# Side-chain replacements in a minibinder for an HPt domain protein

The starting design is a helical minibinder of 93 residues, and its modelled complex leaves unsettled where it sits on the target, an HPt domain-containing protein from Flavobacteriaceae. All structures and outcomes here are computed, and none is measured in an assay.

Target sequence: MKEQPTVTEINKICGDNLNYRERLILVIKNELISEVEVYKKNISMENYIECAENVHKLKHKISVLGLEKSYELAVLFEQDLRNSDLKRKNDFDKILKSMLIFTSQL

Starting design: SSRRRSRRGRSEEEEEEEEEEEIIKALIMAYSIVMSGRRSKRKTRDELEDRGGDYSKVIKRVLEQLESLLQVAEEPVKEKIKLLIEALRELLQ

Backbone model:
Amino acid sequence: MKEQPTVTEINKICGDNLNYRERLILVIKNELISEVEVYKKNISMENYIECAENVHKLKHKISVLGLEKSYELAVLFEQDLRNSDLKRKNDFDKILKSMLIFTSQL
Amino acid sequence: SSRRRSRRGRSEEEEEEEEEEEIIKALIMAYSIVMSGRRSKRKTRDELEDRGGDYSKVIKRVLEQLESLLQVAEEPVKEKIKLLIEALRELLQ
């Protein structure tokens, strides 16, 4: 079975405070959109050190969405980028797409 | 927003919203570091040091941010901040 995003960790953070949960989800949605756009721009400009910084920030969202295997892949991809290596880019981009789809439905 | 132009620049309401947003961002970041450390303290240390920083220095900076924000946080968020602070301190040991 392919790893999928969940709200399990979000729910642990928020407890039963629904208002806070809505605000946390809004922050996650907006930051994810912004950070993915910056990442895509830096990829297209071949600014790979900046891309590694973008991936580092995106790992926080990967973690909060419960994507443990994807987090490990992101750690490796961040290292790849610091060496101008794109071998894990396609797999990482699939993770981002899954996260964007999931968060858009929240 | 540009709609809220005042002589002081911001309303009390806008400042409260910005503080809450900063708390939420700090929680997300702290949560990520804590979860990484529970999986592997050594890998978390290596990752943080690869960014040109000292493992202890990075964690202490996040702790300072959380401790500052604890003063303005309300329950149940305040409890979660306290738990994250405790967990981050364990990672320093």

Each trial makes one or more replacements in the parent, meaning the best design so far, and is judged against it.

## Trial 1: D54R and V58E

With D54R and V58E, predicted affinity is higher than that of the starting design. The binder now takes a defined position, with both new residues of its third helix facing the target. Arg54 forms a salt bridge with target Glu53, though it also lies near the like charge of target Arg82. Glu58 hydrogen-bonds to target His56 and His60, which valine's side chain cannot do. Either replacement or both may be responsible, and the pair is carried forward as the new parent.

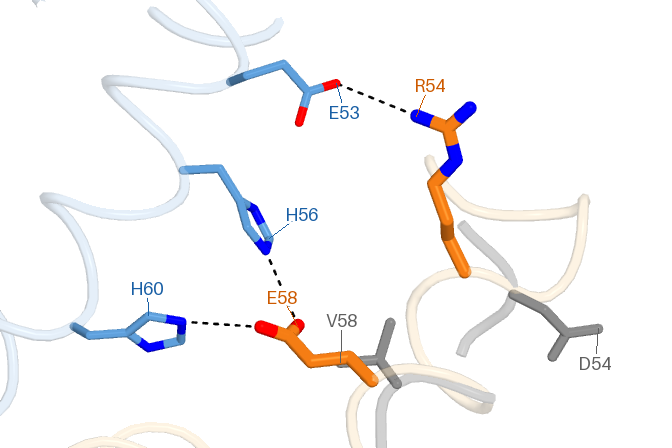
D54R and V58E near target Glu53, His56 and His60, with the old binder laid onto the new pose; old side chains are gray, new ones orange and target residues blue. The close-ups each come from a single predicted structure, whose polar contacts are dashed; only those that persist from model to model count as bonds in the text.

## Trial 2: Y31L

When Y31L is introduced, the modelled complex is about as tight as before. Tyr31, in the binder's first helix, hydrogen-bonds to target Glu9 and rests against it and Ile13. Leucine gives these up and meets target Ile10, while binder Ser32 and Met35 pick up contacts around target Ser63 and Val64. Gains and losses may balance, and the parent stands.

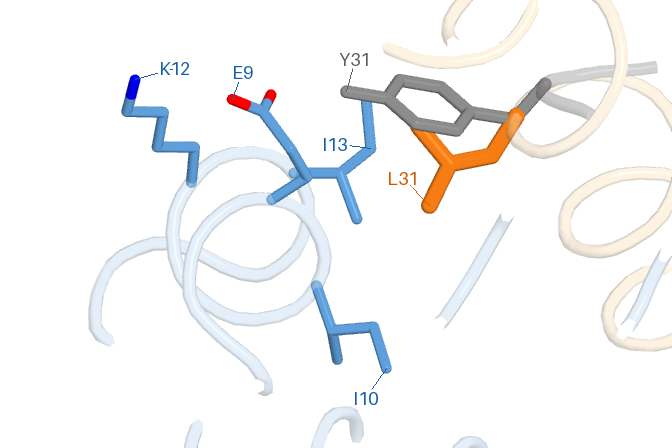
Y31L beside target Glu9, Ile10, Lys12 and Ile13.

## Trial 3: V77A

V77A probably leaves predicted binding unchanged. Val77, in the fourth helix, leans on target Tyr20, and the shorter alanine loses that contact. Elsewhere, binder Glu47 gains a salt bridge with target Lys59. The valine contact appears dispensable or compensated, and the replacement is not kept.

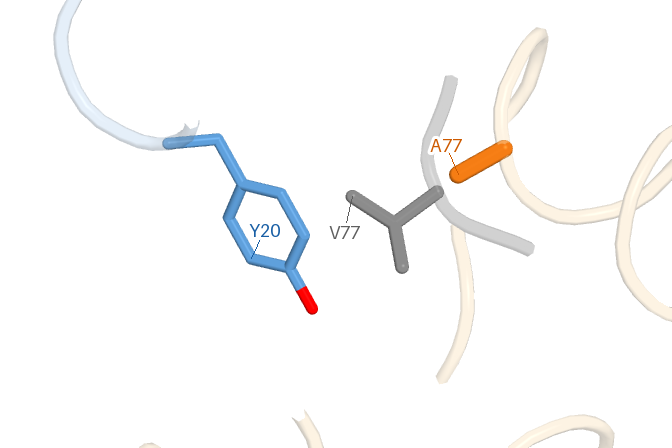
V77A beside target Tyr20.

## Trial 4: E20L

The E20L variant's computed affinity is about the same as the parent's. Glu20, in the first helix, pairs with the positive charge of target Arg23. Leucine instead lies against target Tyr20 and Arg23, so nonpolar contact may substitute for the salt bridge. The parent keeps its glutamate.

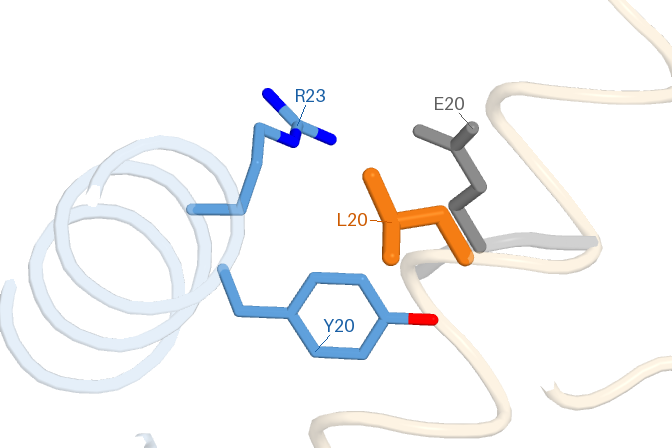
E20L beside target Tyr20 and Arg23.

## Trial 5: D46Y and K80L

Introducing D46Y and K80L together makes no real difference to the predicted complex. Position 46, in the second helix, has no lasting target contact as aspartate or tyrosine. In the fourth helix, Lys80 and its leucine replacement both touch target Ile13, plausibly because lysine's long stem already offers a nonpolar surface. Neither replacement is retained.

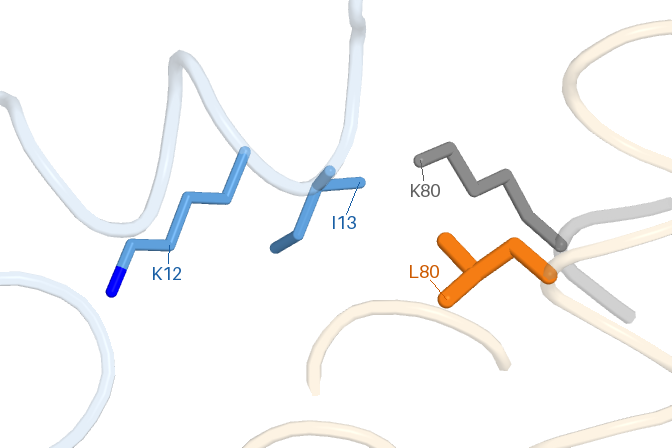
K80L beside target Lys12 and Ile13.

## Trial 6: M35H

M35H is predicted to be more or less indistinguishable from the parent. Met35, in the first helix, only grazes target Glu9 and Ser63, and histidine does likewise. Binder Ile28 gains a contact with target Val64, to no evident benefit. Methionine stays.

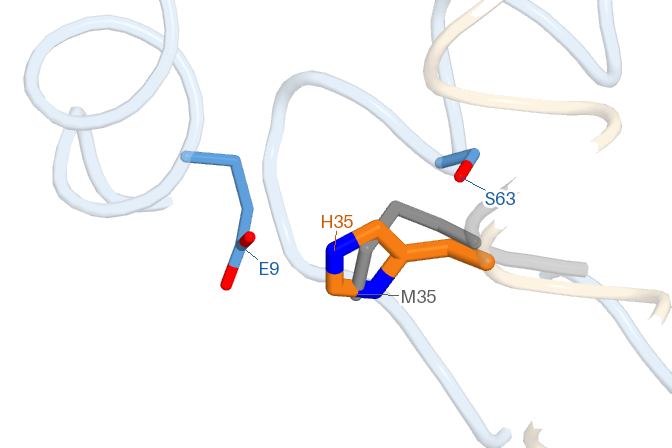
M35H beside target Glu9 and Ser63.

## Trial 7: I24F and I28F

With I24F and I28F, predicted affinity is far lower than the parent's. Both isoleucines project from the first helix toward a largely hydrophobic patch. Ile24 fits against target Tyr20, Arg23, Leu24 and Val27, and binder Ile28 against target Leu24, Val27 and Ile28. With phenylalanines, the binder has no reliable placement. The bulky, rigid rings probably do not fit, although the blame cannot be divided between them. Both are discarded.

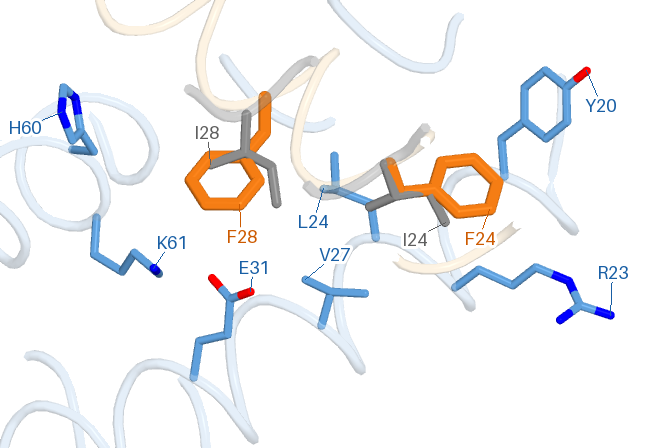
I24F and I28F with target Tyr20, Arg23, Leu24, Val27, Glu31, His60 and Lys61.

## Trial 8: E58Q

When E58Q is introduced, the modelled complex is weaker. The hydrogen bonds from Glu58 to target His56 and His60 give way to an uncertain binding position. Glutamine has nearly the same shape but is neutral, with a hydrogen-bond donor in place of one acceptor oxygen. The carboxylate itself therefore seems to matter beside these histidines, and it remains in the parent.

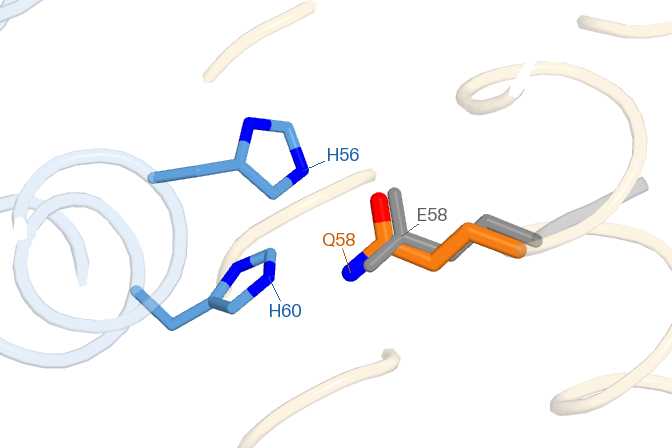
E58Q near target His56 and His60, with the variant laid onto the earlier design's pose.

## Trial 9: I24T and Y31L

I24T with Y31L probably binds more loosely than the parent, according to the prediction. The binder again has no dependable placement. Since Y31L alone was neutral in this parent, suspicion falls on Thr24. It is smaller than isoleucine and would bring a hydroxyl to the nonpolar surface around target Leu24 and Val27. The pair is dropped.

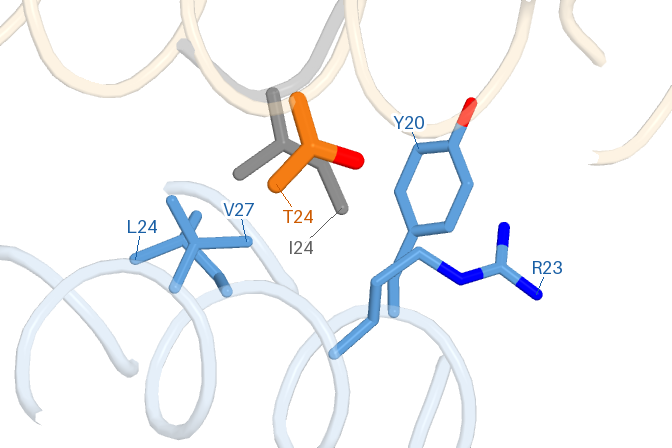
I24T beside target Tyr20, Arg23, Leu24 and Val27.

## Trial 10: E49R

The E49R variant's predicted affinity is essentially that of the parent. Neither glutamate nor arginine at this second-helix position holds a contact with the target, which may be why reversing the charge goes unnoticed. The parent is unchanged.

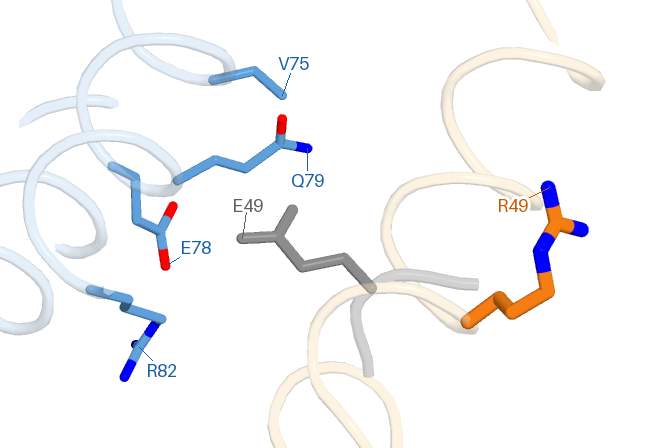
E49R with target Val75, Glu78, Gln79 and Arg82.

## Trial 11: E20D and E49D

When E20D and E49D are introduced, the computed complex is about as tight as the parent's. Asp20, though shorter than glutamate, preserves the salt bridge with target Arg23, and Asp49 just brushes target Gln79. Binder Arg45 also reaches target Val75, and binder Asp46 pairs with target Lys59. These additions bring no clear gain, and neither replacement is kept.

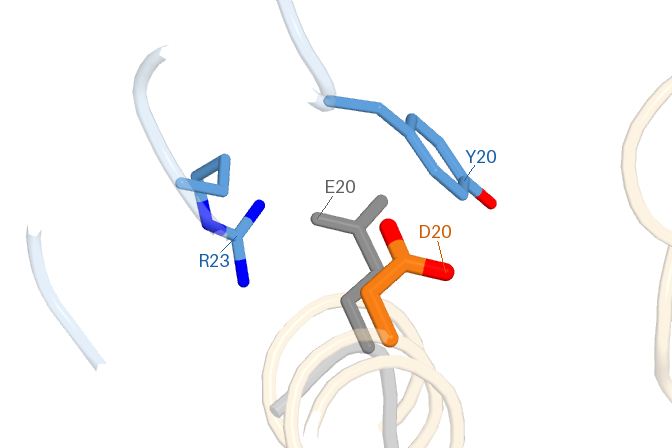
E20D beside target Tyr20 and Arg23.

## Trial 12: E49M

E49M is expected to bind much like the parent. Methionine, like the glutamate it replaces, finds no stable partner on the target. Acidic, basic and nonpolar side chains have all been tolerated here, as suits a position outside the interface. Glu49 stays.

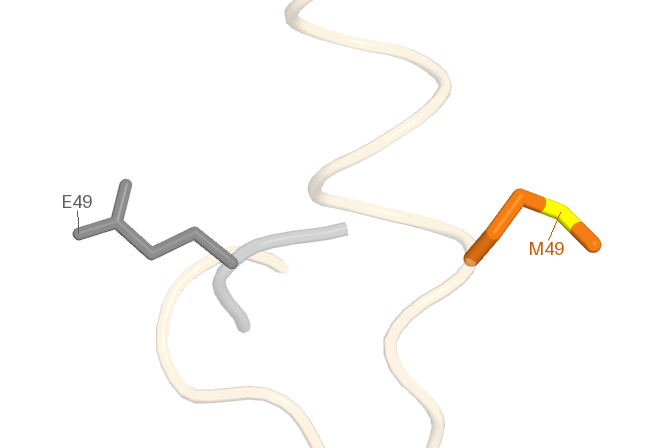
E49M, with the old binder laid onto the new pose and no target residue close enough to draw.

## Trial 13: E20Q

For E20Q, modelled affinity is about level with the parent's. The neutral glutamine loses the salt bridge to target Arg23 and only skims that residue and target Tyr20. With so little put in its place, the bridge seems to have contributed little. The replacement is set aside.

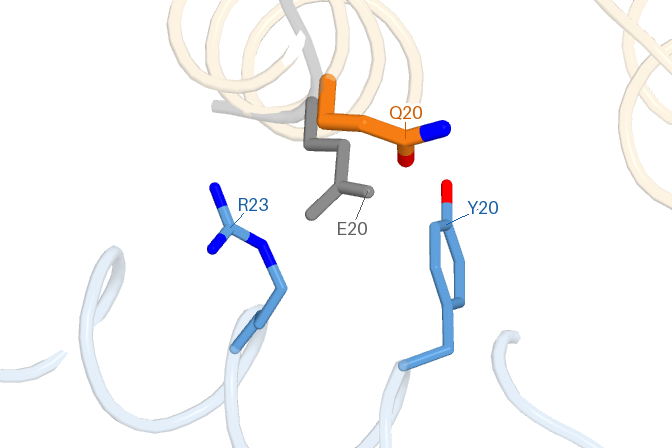
E20Q beside target Tyr20 and Arg23.

## Trial 14: E17R

Introducing E17R leaves the predicted complex much as it was. Glu17, in the first helix, makes only glancing contact with target Arg23, and arginine puts a like charge nearby. Flexible side chains in water can often ease such repulsion, which may explain the tolerance. The parent stands.

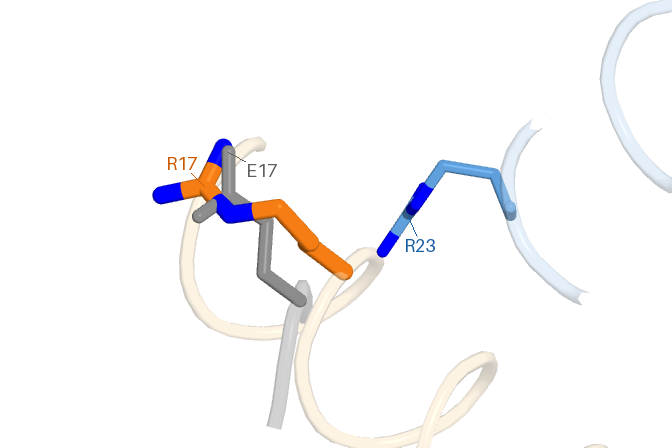
E17R beside target Arg23.

## Trial 15: K43L

K43L is predicted to bind far more tightly than the parent. Lys43, in the second helix, has no consistent target contact, whereas leucine settles against target Glu72 and Val75. A compact nonpolar side chain can cover the valine and the glutamate's stem without burying a charge of its own. Binder Ser32, Ser36 and Arg39 also gain hydrogen bonds to target Ser63, suggesting that the neighboring stretch seats better too. This variant becomes the parent.

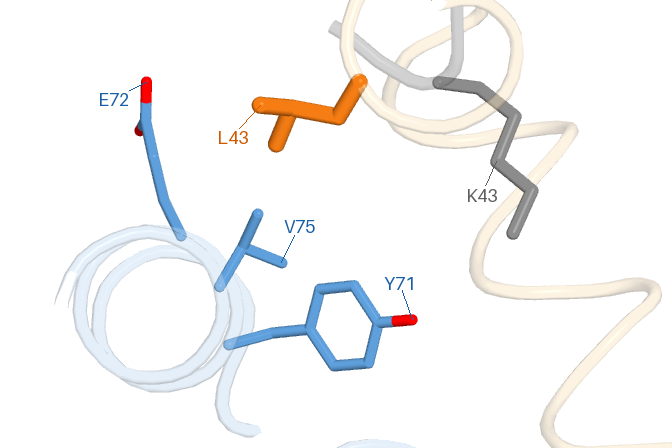
K43L beside target Tyr71, Glu72 and Val75.

## Trial 16: S40N

The S40N variant's predicted affinity is far higher than that of its parent. Ser40, in the loop between the first two helices, makes no lasting target contact. The longer asparagine hydrogen-bonds to target Glu72, its amide a suitable donor for that carboxylate.

The surroundings shift as well. Binder Arg39 meets target Gly66, and binder Glu47 rests on target Tyr71 and no longer lies near the like charge of target Glu78. The hydrogen bond from binder Ser32 moves to the backbone of target His60, while that from binder Ser36 to target Ser63 is lost. The gain may reflect both the new bond and this reseating. S40N is carried forward.

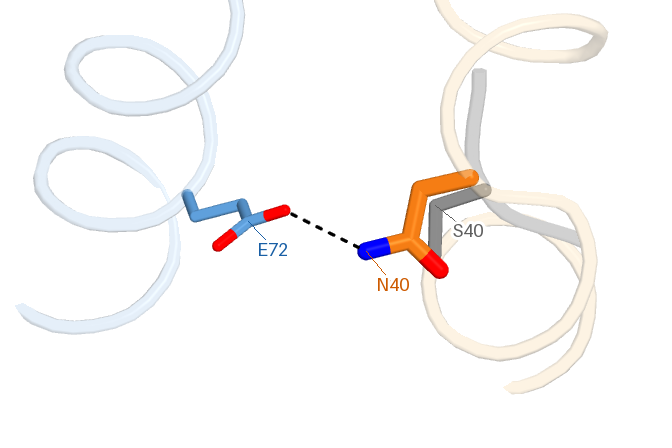
S40N beside target Glu72.

## Trial 17: E21P

When E21P is introduced, the modelled complex is much weaker. Glu21 has only faint contact with target Arg23 and Val27, and proline still brushes the valine, so direct contacts explain little. Proline, however, lacks the backbone hydrogen-bond donor that a helix needs and may distort the first helix. Consistent with this, binder Lys25 and Ile28 leave target Val27, and binder Leu27 leaves target Ile13. New contacts, including a salt bridge from Lys25 to target Glu31, do not compensate. The variant is rejected.

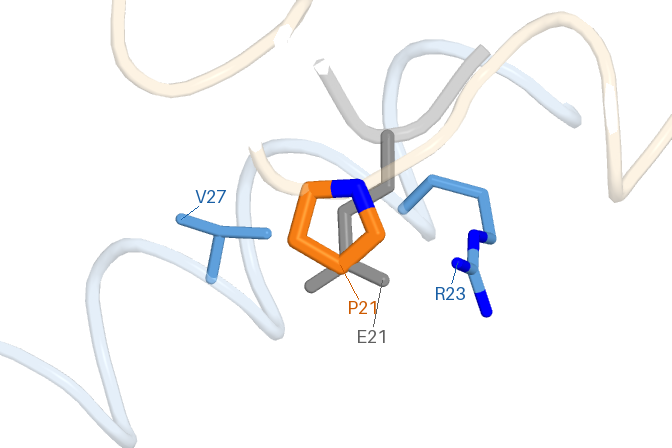
E21P beside target Arg23 and Val27.

## Trial 18: E20D

E20D, now on its own, is predicted to be about equal to the parent. Both acids lie against target Arg23 and form a salt bridge with it, so side-chain length again seems unimportant here. Glu20 is retained.

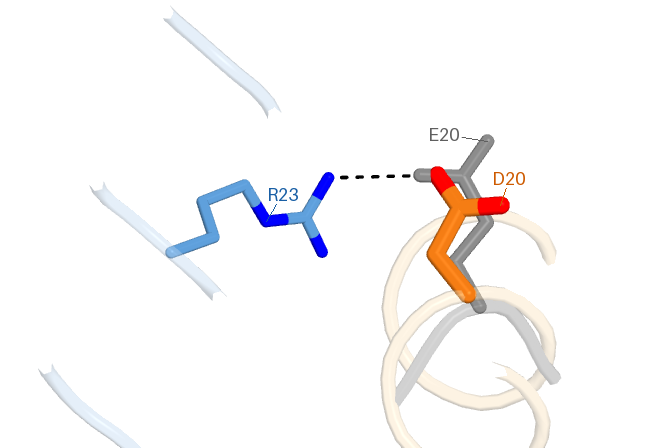
E20D beside target Arg23.

## Trial 19: M35H

In the present parent, M35H lowers computed affinity. Met35 now rests on target Glu9, and histidine keeps that contact and adds a hydrogen bond. However, binder Arg39 loses its salt bridge with Glu9 and its bond to the backbone of target Ser63, pairing with target Glu68 instead. Binder Ser32 loses its bond to the backbone of target His60, and binder Glu47 again approaches target Glu78. The same replacement was neutral earlier, so its cost probably comes from disturbing the network that has formed since. Met35 stays.

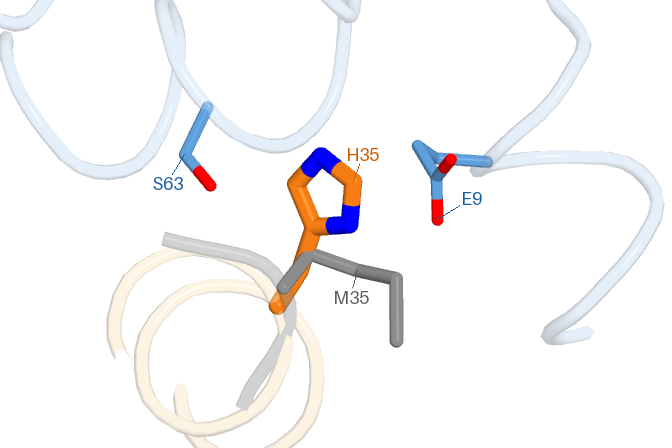
M35H beside target Glu9 and Ser63.

## The resulting design

The best design is the variant from trial 16, carrying S40N, K43L, D54R and V58E. It has a confidently modelled interface and is predicted to bind far better than the starting design.

Final design: SSRRRSRRGRSEEEEEEEEEEEIIKALIMAYSIVMSGRRNKRLTRDELEDRGGRYSKEIKRVLEQLESLLQVAEEPVKEKIKLLIEALRELLQ

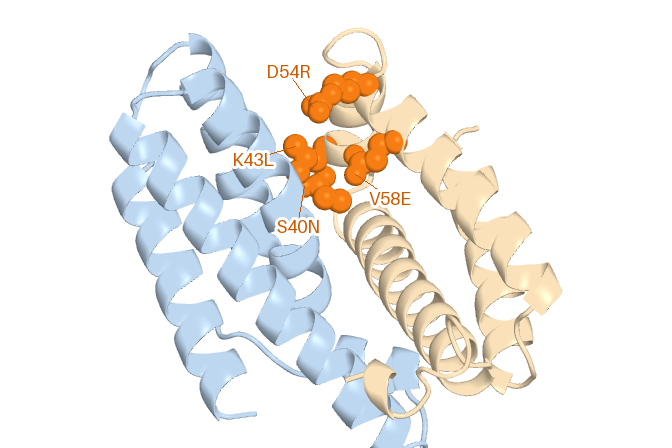
The whole final complex, with the target pale blue, the binder pale orange and side chains that differ from the start as orange spheres.

## What the target wants from a binder

The predictions favor an intact first helix with medium-sized aliphatic side chains, isoleucine at binder positions 24 and 28, over target Leu24 and Val27. They favor a carboxylate at position 58 for target His56 and His60. Arg54 pairs with target Glu53, although its contribution was never isolated.

The large predicted gains come from the surface around target Tyr71, Glu72 and Val75, which suits a nonpolar leucine at binder position 43 and a hydrogen-bonding asparagine at 40. Once these are present, the predictions favor keeping binder Met35 and the nearby polar bonds from Ser32 and Arg39 to target His60, Ser63 and Glu9. Binder positions 17, 20 and 49 tolerate changes of charge and offer no predicted gain.

The predictions argue against paired aromatic rings at binder positions 24 and 28, probably a small polar residue at 24, a neutral amide at 58, proline at 21, and histidine at 35 once the surrounding network has formed.